# Nanobody designs against a ClpX-type ZB domain-containing protein

The target was a ClpX-type ZB domain-containing protein from Actinomycetes, possibly a single domain of it: MTIRCTFCNKPHTEVGRMVAGPGVHICNECVSLADAIIQEYKDKPAELRLPPWESLGDDQMLDHIPRVAAAIDQVEADLRAWVQELRRRGVTWARIGAALGITRQSAWERFSGEE

The starting nanobody, numbered sequentially like the target, was: QVQLVESGGGLVQAGDSLRLSCAASGLTFSDYSMGWFRQAPGREREFVASITGKDGTAYGTDSVKGRFAISRDNAKNTMYLQMNSLKPEDTAVYYCAASHEKLYGLMWHYWGQGTQVTVSS

This is the structural model for those sequences.
């Protein structure tokens, strides 16, 4: 399993430091870049109302969506790991469902795959 | 510190050509997508053209397609906009912008001060 920066998609083996959040990670390079960007925006950001794709052609958009899909997969894997550990501890599907705002049956259908 | 400086604007006649330049400093130029935007008085800023850093893939809005060509020279940290067959409706302040490709190249993070292009009929 390779942990990847959610921002730049570099594997943890190619960066110096990673900070974890819920299902997400940010590397030291992206922290530095994000900080620099935030400092530049402080006064008058152009109204960033443009949809992100206004400046992209179809092929560039098609190149982008796999990166978003990979981020979804990483977050989903983390959620499944948390749910699997809860199940190992004997926590019921009813309690897991309540925590997620879904029914017991919906929780079971989504996460029980290999029980 | 990132700086983007546009040049090459001026007053021209309809049908003329101009070439705009954007000199970039304080960044690793090849990591950035570069773009041109324009704003006419009383109007919203609008996208004109962009070019990726990785492979130099260009994209331009329909209204300038076939007339404007964007290019970049990574060795000189400079992006260009060749503007041909200029029309009075191309009159605007033209802005250079940069977007870091690590952050998907979808938000324009740095902006130049702009260069005026005026096309008289």
């Amino acid at each position: 399993m390779t942990i990847r920066c959610t921002f730049c998609n570099k594997p943890h083996t190619e960066v110096g430091r990673m900070v974890a959040g819920p299902g997400v990670h940010i590397c030291n390079e992206c922290v530095s870049l994000a900080d620099a960007i935030i400092q530049e925006y402080k006064d008058k950001p152009a109204e960033l109302r443009l949809p992100p794709w206004e400046s992209l052609g179809d092929d560039q958009m098609l190149d982008h969506i796999p990166r978003v899909a990979a981020a979804i997969d990483q977050v989903e894997a983390d959620l499944r790991a948390w749910v699997q550990e809860l199940r190992r501890r004997g926590v019921t599907w009813a309690r897991i469902g309540a925590a997620l705002g879904i029914t017991r049956q919906s929780a079971w259908e989504r996460f029980s795959g290999e029980e | 510190q990132v700086q983007l400086v546009e040049s090459g604007g001026g007053l021209v006649q309809a049908g003329d050509s101009l070439r705009l330049s954007c000199a970039a400093s304080g960044l690793t130029f090849s990591d950035y997508s570069m773009g041109w935007f324009r704003q006419a008085p009383g109007r919203e800023r609008e996208f004109v053209a962009s070019i990726t850093g990785k492979d130099g893939t260009a994209y331009g809005t329909d209204s300038v397609k076939g007339r404007f060509a964007i290019s970049r020279d990574n060795a000189k940290n400079t992006m260009y906009l060749q503007m041909n067959s200029l029309k009075p409706e191309d009159t605007a302040v033209y802005y250079c912008a940069a977007s870091h490709e690590k952050l998907y190249g979808l938000m324009w993070h740095y902006w130049g001060q702009g260069t005026q292009v005026t096309v008289s009929s």

All structures and effects on binding described here were predicted by computation, and none was measured.

1. The swaps S99W and K102R were predicted to leave binding about the same as in the starting design. Neither serine nor tryptophan at binder position 99 made lasting contact with the target. K102, in CDR3, had rested against target C8, close to the like charge of K10. Arginine kept both neighbours, reached target C30 and formed a salt bridge with E29. These additions brought the pair no net gain, and neither swap was kept.

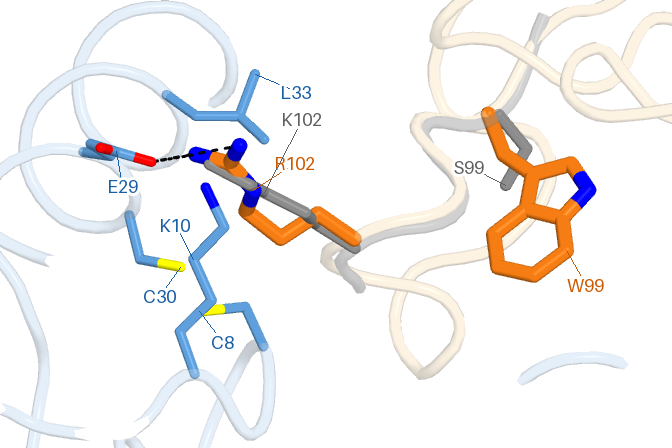
K102R and S99W with target C8, K10, E29, C30 and L33, showing old side chains in gray, new ones in orange and target residues in blue. In every panel, a dashed line is a polar contact in that particular model; a bond that most other predictions lack is treated as absent in the text.

2. Y59F with M107V made no real difference to predicted binding. In CDR2, phenylalanine lay along target S55, L56 and G57 just as tyrosine had, suggesting that the ring supplied this contact and the hydroxyl added little. Binder position 107 had no consistent partner as either methionine or valine. The starting design remained the best design so far.

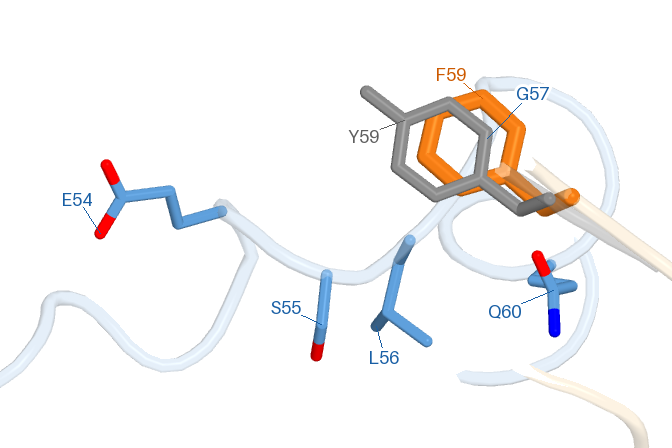
Y59F beside target E54, S55, L56, G57 and Q60.

3. S50N and K102R together were predicted to improve binding. Asparagine in CDR2 preserved serine's hydrogen bond to the target S55 backbone, and its longer amide side chain added one to Q60. R102 extended lysine's contact with target C8 to C30 and L33, formed a salt bridge with E29 and made a backbone hydrogen bond to R67, though it stayed near K10. Since K102R had brought no gain alongside S99W, S50N may have been important, but neither swap was tested alone. Both were carried forward.

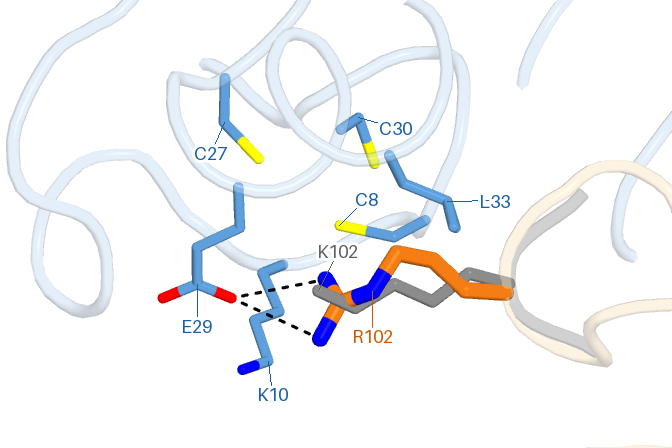
K102R among target C8, K10, C27, E29, C30 and L33.

4. With Y110R, modelled binding stayed level with the best design so far. The binder's tyrosine had leaned against target E40, and arginine replaced that contact with a salt bridge. Charged groups must shed water to pair, which may explain why the bridge was worth no more than the ring. Y110 was retained.

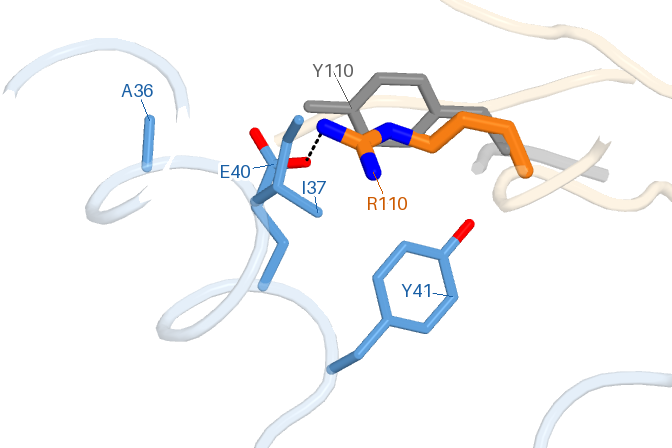
Y110R near target A36, I37, E40 and Y41.

5. Combining Y59F with L106V left computed binding essentially unchanged. Phenylalanine again reproduced tyrosine's contacts with target S55, L56 and G57. Binder L106 had touched target P52, L56 and H64, whereas the shorter valine held no stable contact. Losing these at no apparent cost suggested that the leucine contributed little. Neither swap was adopted.

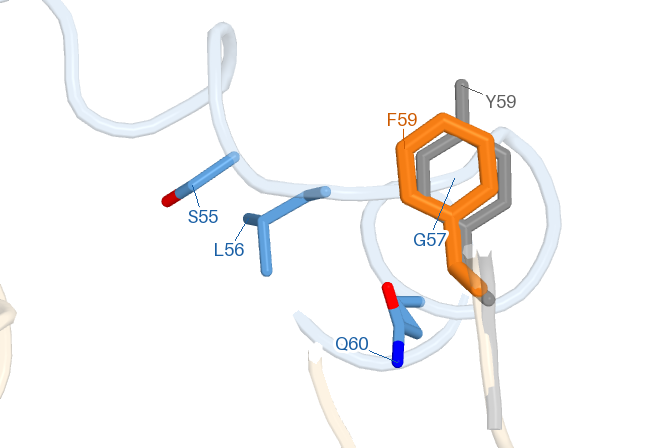
Y59F with target S55, L56, G57 and Q60.

6. The design carrying L103F and L106G was predicted to improve binding. Binder L103 had met target F7 and L33. The larger phenylalanine also reached C30, A34 and I37, and its backbone made a hydrogen bond to target R67. Glycine at 106 gave up leucine's contacts and only grazed target P52, S55 and L56. Fuller coverage of the hydrophobic patch was a plausible source of the gain, although glycine may also have eased the loop's fit. This became the best design so far.

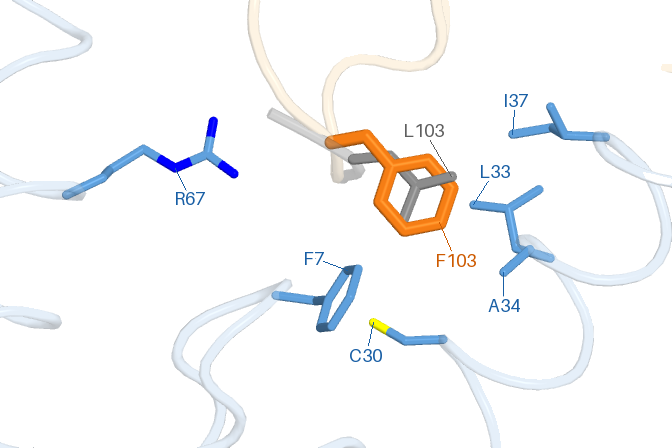
L103F among target F7, C30, L33, A34, I37 and R67.

7. E101R had no appreciable effect on predicted binding. Binder position 101 made a hydrogen bond to target R67 through its backbone, which either residue could supply, so the side chain's charge appeared to matter little. A new backbone hydrogen bond from binder G105 to target H64 did not shift the outcome, and E101 stayed.

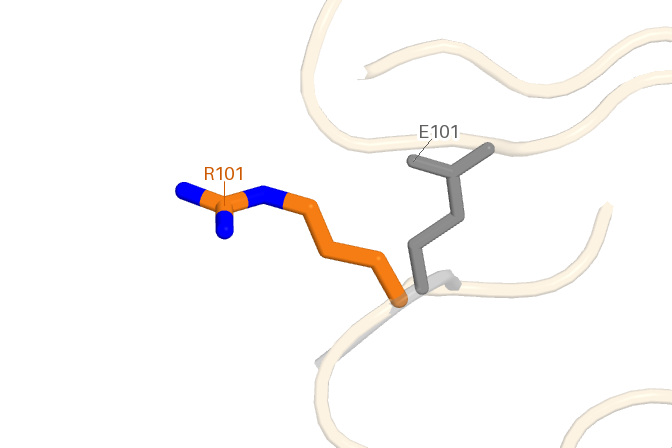
E101R, with no target residue close enough to be drawn.

8. Y104G paired with G105P was predicted neither to improve nor to impair binding. Binder Y104 had sat against target P52 and H64, while glycine merely brushed H64 and R67. Next door the trade ran the other way, as proline turned glycine's faint contacts into firm ones with target L56 and H64. Binder F103 also lost its backbone hydrogen bond to target R67. Gains and losses may have cancelled, and the pair was not kept.

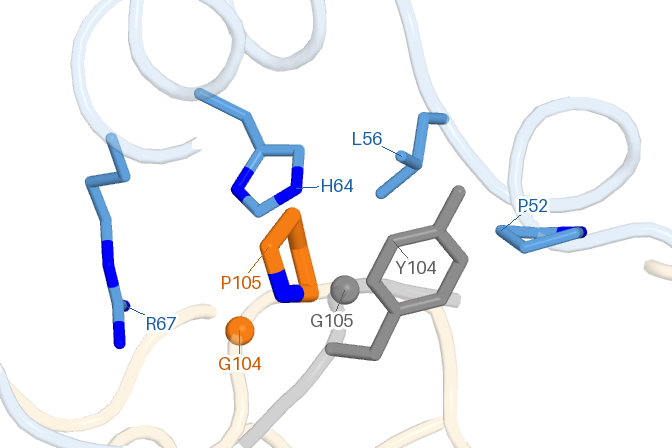
G105P and Y104G with target P52, L56, H64 and R67.

9. N50Q and H109R were predicted to impair binding severely. Binder N50 had made hydrogen bonds to target Q60 and the S55 backbone, and H109 had rested on target I37. The new design could not be placed reliably on the target, so there were no new contacts to interpret. Glutamine may have been too long for the hydrogen bonds, or arginine ill suited to a hydrophobic neighbour. Both swaps were discarded.

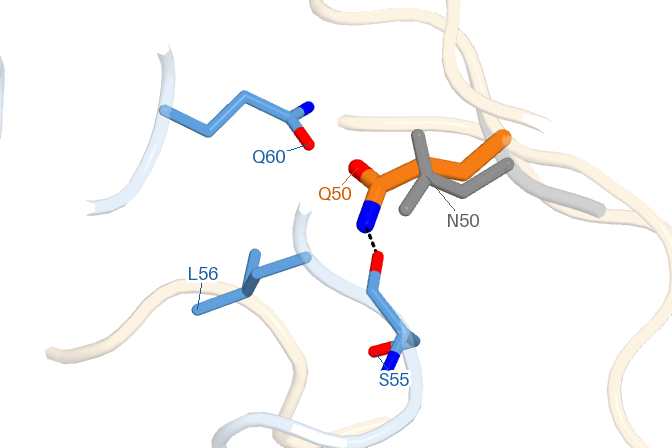
N50Q beside target S55, L56 and Q60.

10. G105P on its own was predicted to improve binding. Where glycine had only skimmed target P52, L56 and H64, the proline ring settled against L56 and H64. Proline also restricts the backbone and may have steadied CDR3. This design differed from design 8 only in retaining Y104, which implied that losing the tyrosine had offset the proline's benefit there. G105P joined the best design so far.

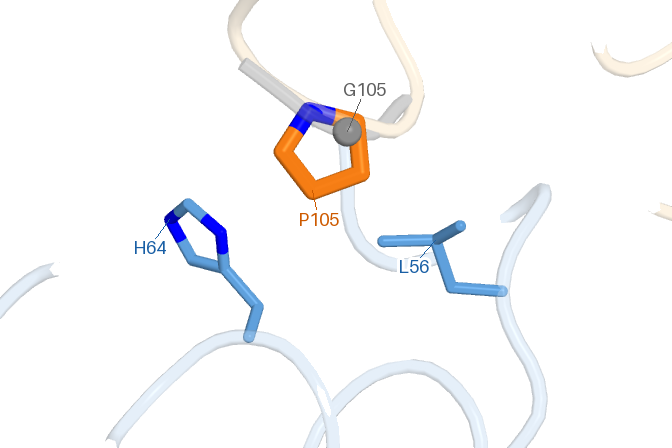
G105P next to target L56 and H64.

11. H100F with F103S greatly impaired modelled binding. Phenylalanine at binder position 100 touched target L33 as histidine had. Serine at 103, however, gave up the ring's hold on target F7, L33, A34 and I37, leaving only glancing contacts. Binder R102 lost target C30, L33 and the E29 salt bridge, while gaining contact with K10 and a hydrogen bond to the C8 backbone. Uncovering the hydrophobic patch seemed the likelier cause, though H100F could have contributed. Neither swap was kept.

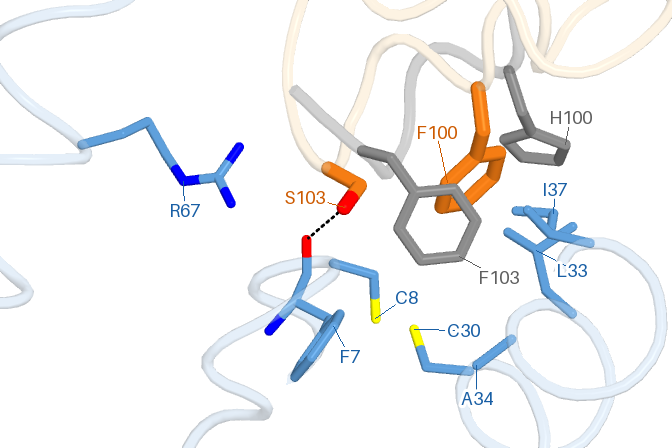
F103S and H100F with target F7, C8, C30, L33, A34, I37 and R67.

12. The pair G106L and M107Q was expected to impair binding. Leucine pressed against target S55 and L56, which glycine had scarcely reached. Glutamine exchanged methionine's faint touch on target E47 for contact with L50 and a hydrogen bond to the R49 backbone. Binder F103 and Y104 gained contacts too, but P105 lost target L56, and W108 lost both its packing and its hydrogen bond with target S55. The swaps may have rearranged the loop at the expense of more useful interactions. G106 and M107 stayed.

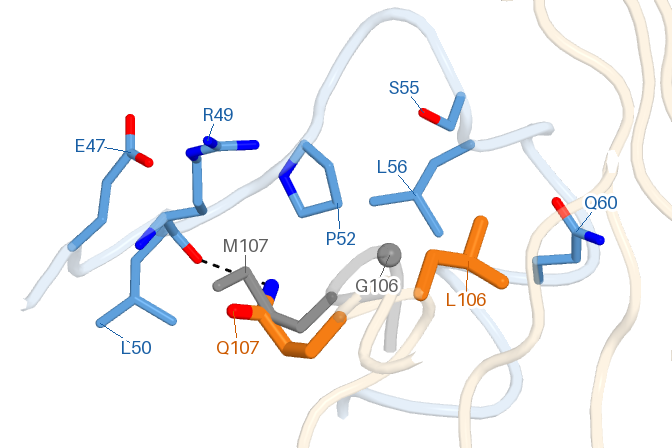
M107Q and G106L with target E47, R49, L50, P52, S55, L56 and Q60.

13. For Y59H and G106E, the prediction was a large impairment of binding. Histidine kept tyrosine's contacts with target L56 and G57 but lost S55. Glutamate, like glycine, made only marginal contact with target P52, S55 and L56. These small changes did not explain so large a drop. A charge near nonpolar residues, or the loss of glycine's backbone freedom, might have been costly. The best design so far was unchanged.

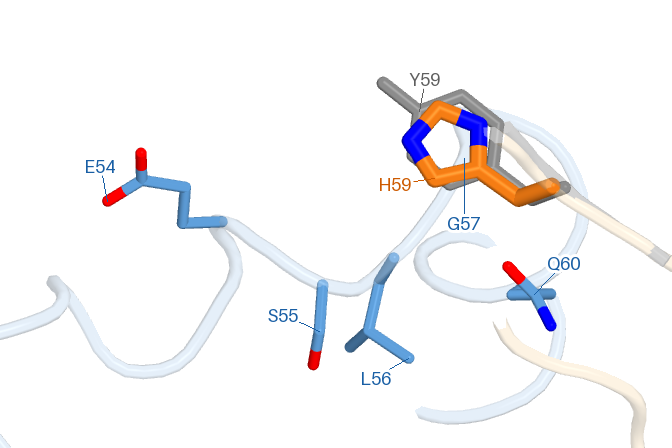
Y59H alongside target E54, S55, L56, G57 and Q60.

14. Introducing H100E and R102W was predicted to impair binding sharply. Binder H100 had touched target L33, while R102 had spanned C8, C30 and L33 and paired with E29. No dependable bound arrangement emerged for the new design. Glutamate would have put a charge beside a leucine, and bulky tryptophan could not have formed the salt bridge, so either swap might have been responsible. Both were dropped.

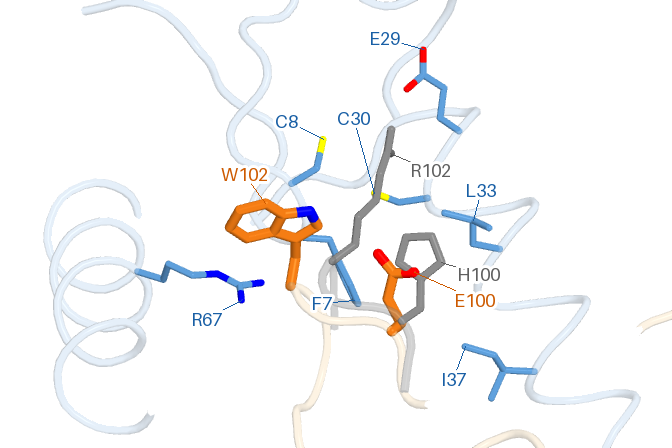
R102W and H100E laid onto the earlier design's pose, with target F7, C8, E29, C30, L33, I37 and R67.

15. N50S and F103L, both returns to starting residues, impaired computed binding. Serine lost asparagine's hydrogen bonds to target S55 and Q60. Leucine held target F7 and L33 and made a backbone hydrogen bond to R67, but fell short of A34 and I37. Binder E101 also lost its bond to target R67, and R102 slipped off target C30 and L33. The result agreed with designs 3 and 6 without separating the two positions, and N50 and F103 were retained.

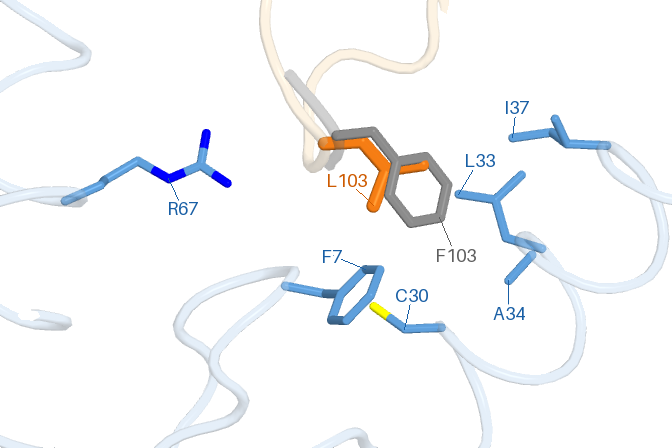
F103L with target F7, C30, L33, A34, I37 and R67.

16. R102L combined with Y110V was predicted to impair binding. Leucine kept the contact with target C8 and the backbone hydrogen bond to R67, but lost C30, L33 and the E29 salt bridge. Valine did not maintain tyrosine's contact with target E40. Removing the like charge near target K10 evidently did not compensate, nor did new contacts from binder Y104 and M107 around target L50. Neither swap was carried forward.

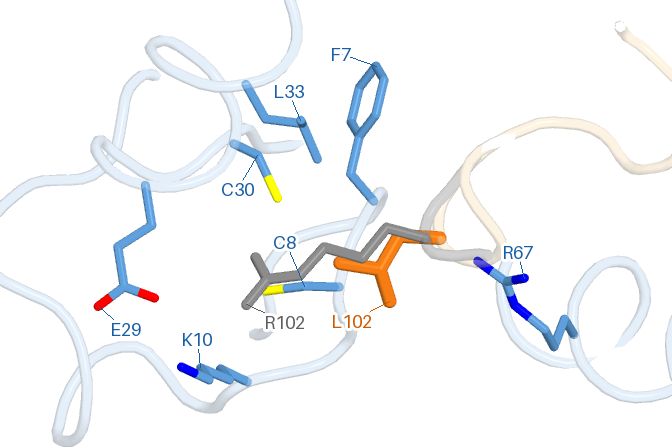
R102L among target F7, C8, K10, E29, C30, L33 and R67.

17. With R102I and H109L, predicted binding was impaired. Isoleucine touched target F7 and C8 and kept the backbone bond to R67, but it too gave up E29, C30 and L33. Leucine at binder position 109 preserved histidine's contact with target I37 and its backbone hydrogen bond to Y41, and added packing against Y41. The losses therefore pointed to position 102, although that swap was not isolated. R102 and H109 stayed.

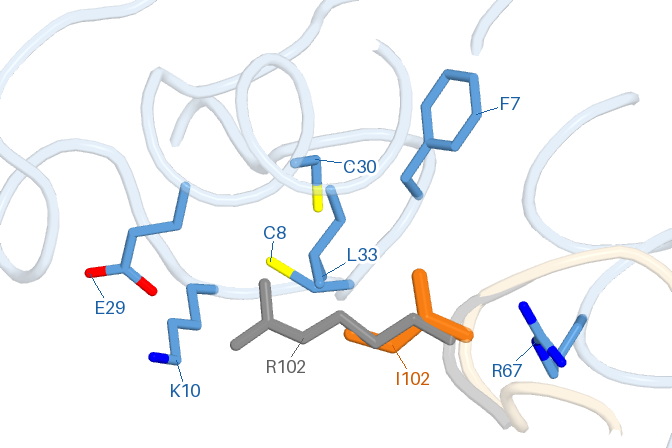
R102I with target F7, C8, K10, E29, C30, L33 and R67.

18. N50S together with Y104G was expected to impair binding. Serine kept only a light touch on target S55 in place of asparagine's hydrogen bonds to S55 and Q60. Glycine lost tyrosine's contact with target P52 and just grazed R67. Binder R102, F103 and M107 picked up contacts, apparently too little to compensate. Earlier designs had suggested a cost for each swap, and neither was kept.

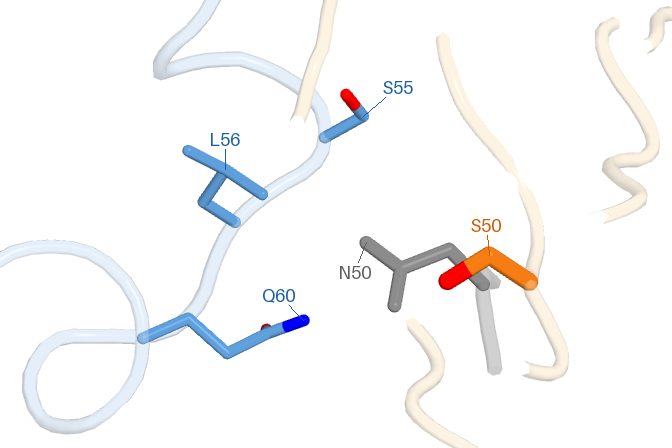
N50S near target S55, L56 and Q60.

The best design overall was design 10, carrying S50N, K102R, L103F, G105P and L106G. It was predicted to bind far better than the starting nanobody, with moderate confidence in the modelled interface.

Its sequence was: QVQLVESGGGLVQAGDSLRLSCAASGLTFSDYSMGWFRQAPGREREFVANITGKDGTAYGTDSVKGRFAISRDNAKNTMYLQMNSLKPEDTAVYYCAASHERFYPGMWHYWGQGTQVTVSS

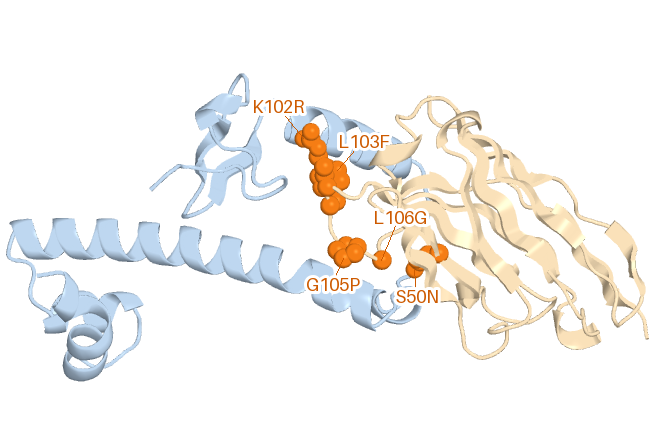
The whole final complex, with the target in pale blue, the binder in pale orange and side chains that differ from the start as orange spheres.

Against this target, the predictions favored a binder that engaged two surfaces. On the first, they preferred a large hydrophobic ring at binder position 103, covering target F7, L33, A34 and I37. Beside it they favored arginine at 102, long enough to lie along target C8, C30 and L33 while pairing with E29. Binder H100, H109 and Y110 extended the contact along the target helix from L33 to Y41.

On the second surface, from target P52 to H64, the predictions favored a short amide at binder position 50 for hydrogen bonds to S55 and Q60, and proline at 105 against L56 and H64. They also favored keeping tyrosine or phenylalanine at 59, tyrosine at 104, glycine at 106 and the hold of binder W108 on target S55. Only the proline's benefit was shown by a lone swap, so the other preferences were inferred from combinations.

Designs fared worse in the predictions when they shrank F103, replaced R102 with a hydrophobic residue, shortened or lengthened N50, or drew W108 away from target S55. New charges at binder positions 100, 106 and 109, all near nonpolar target residues, each appeared in a pair with a large predicted loss. Extra contacts or a new salt bridge did not by themselves ensure better predicted binding.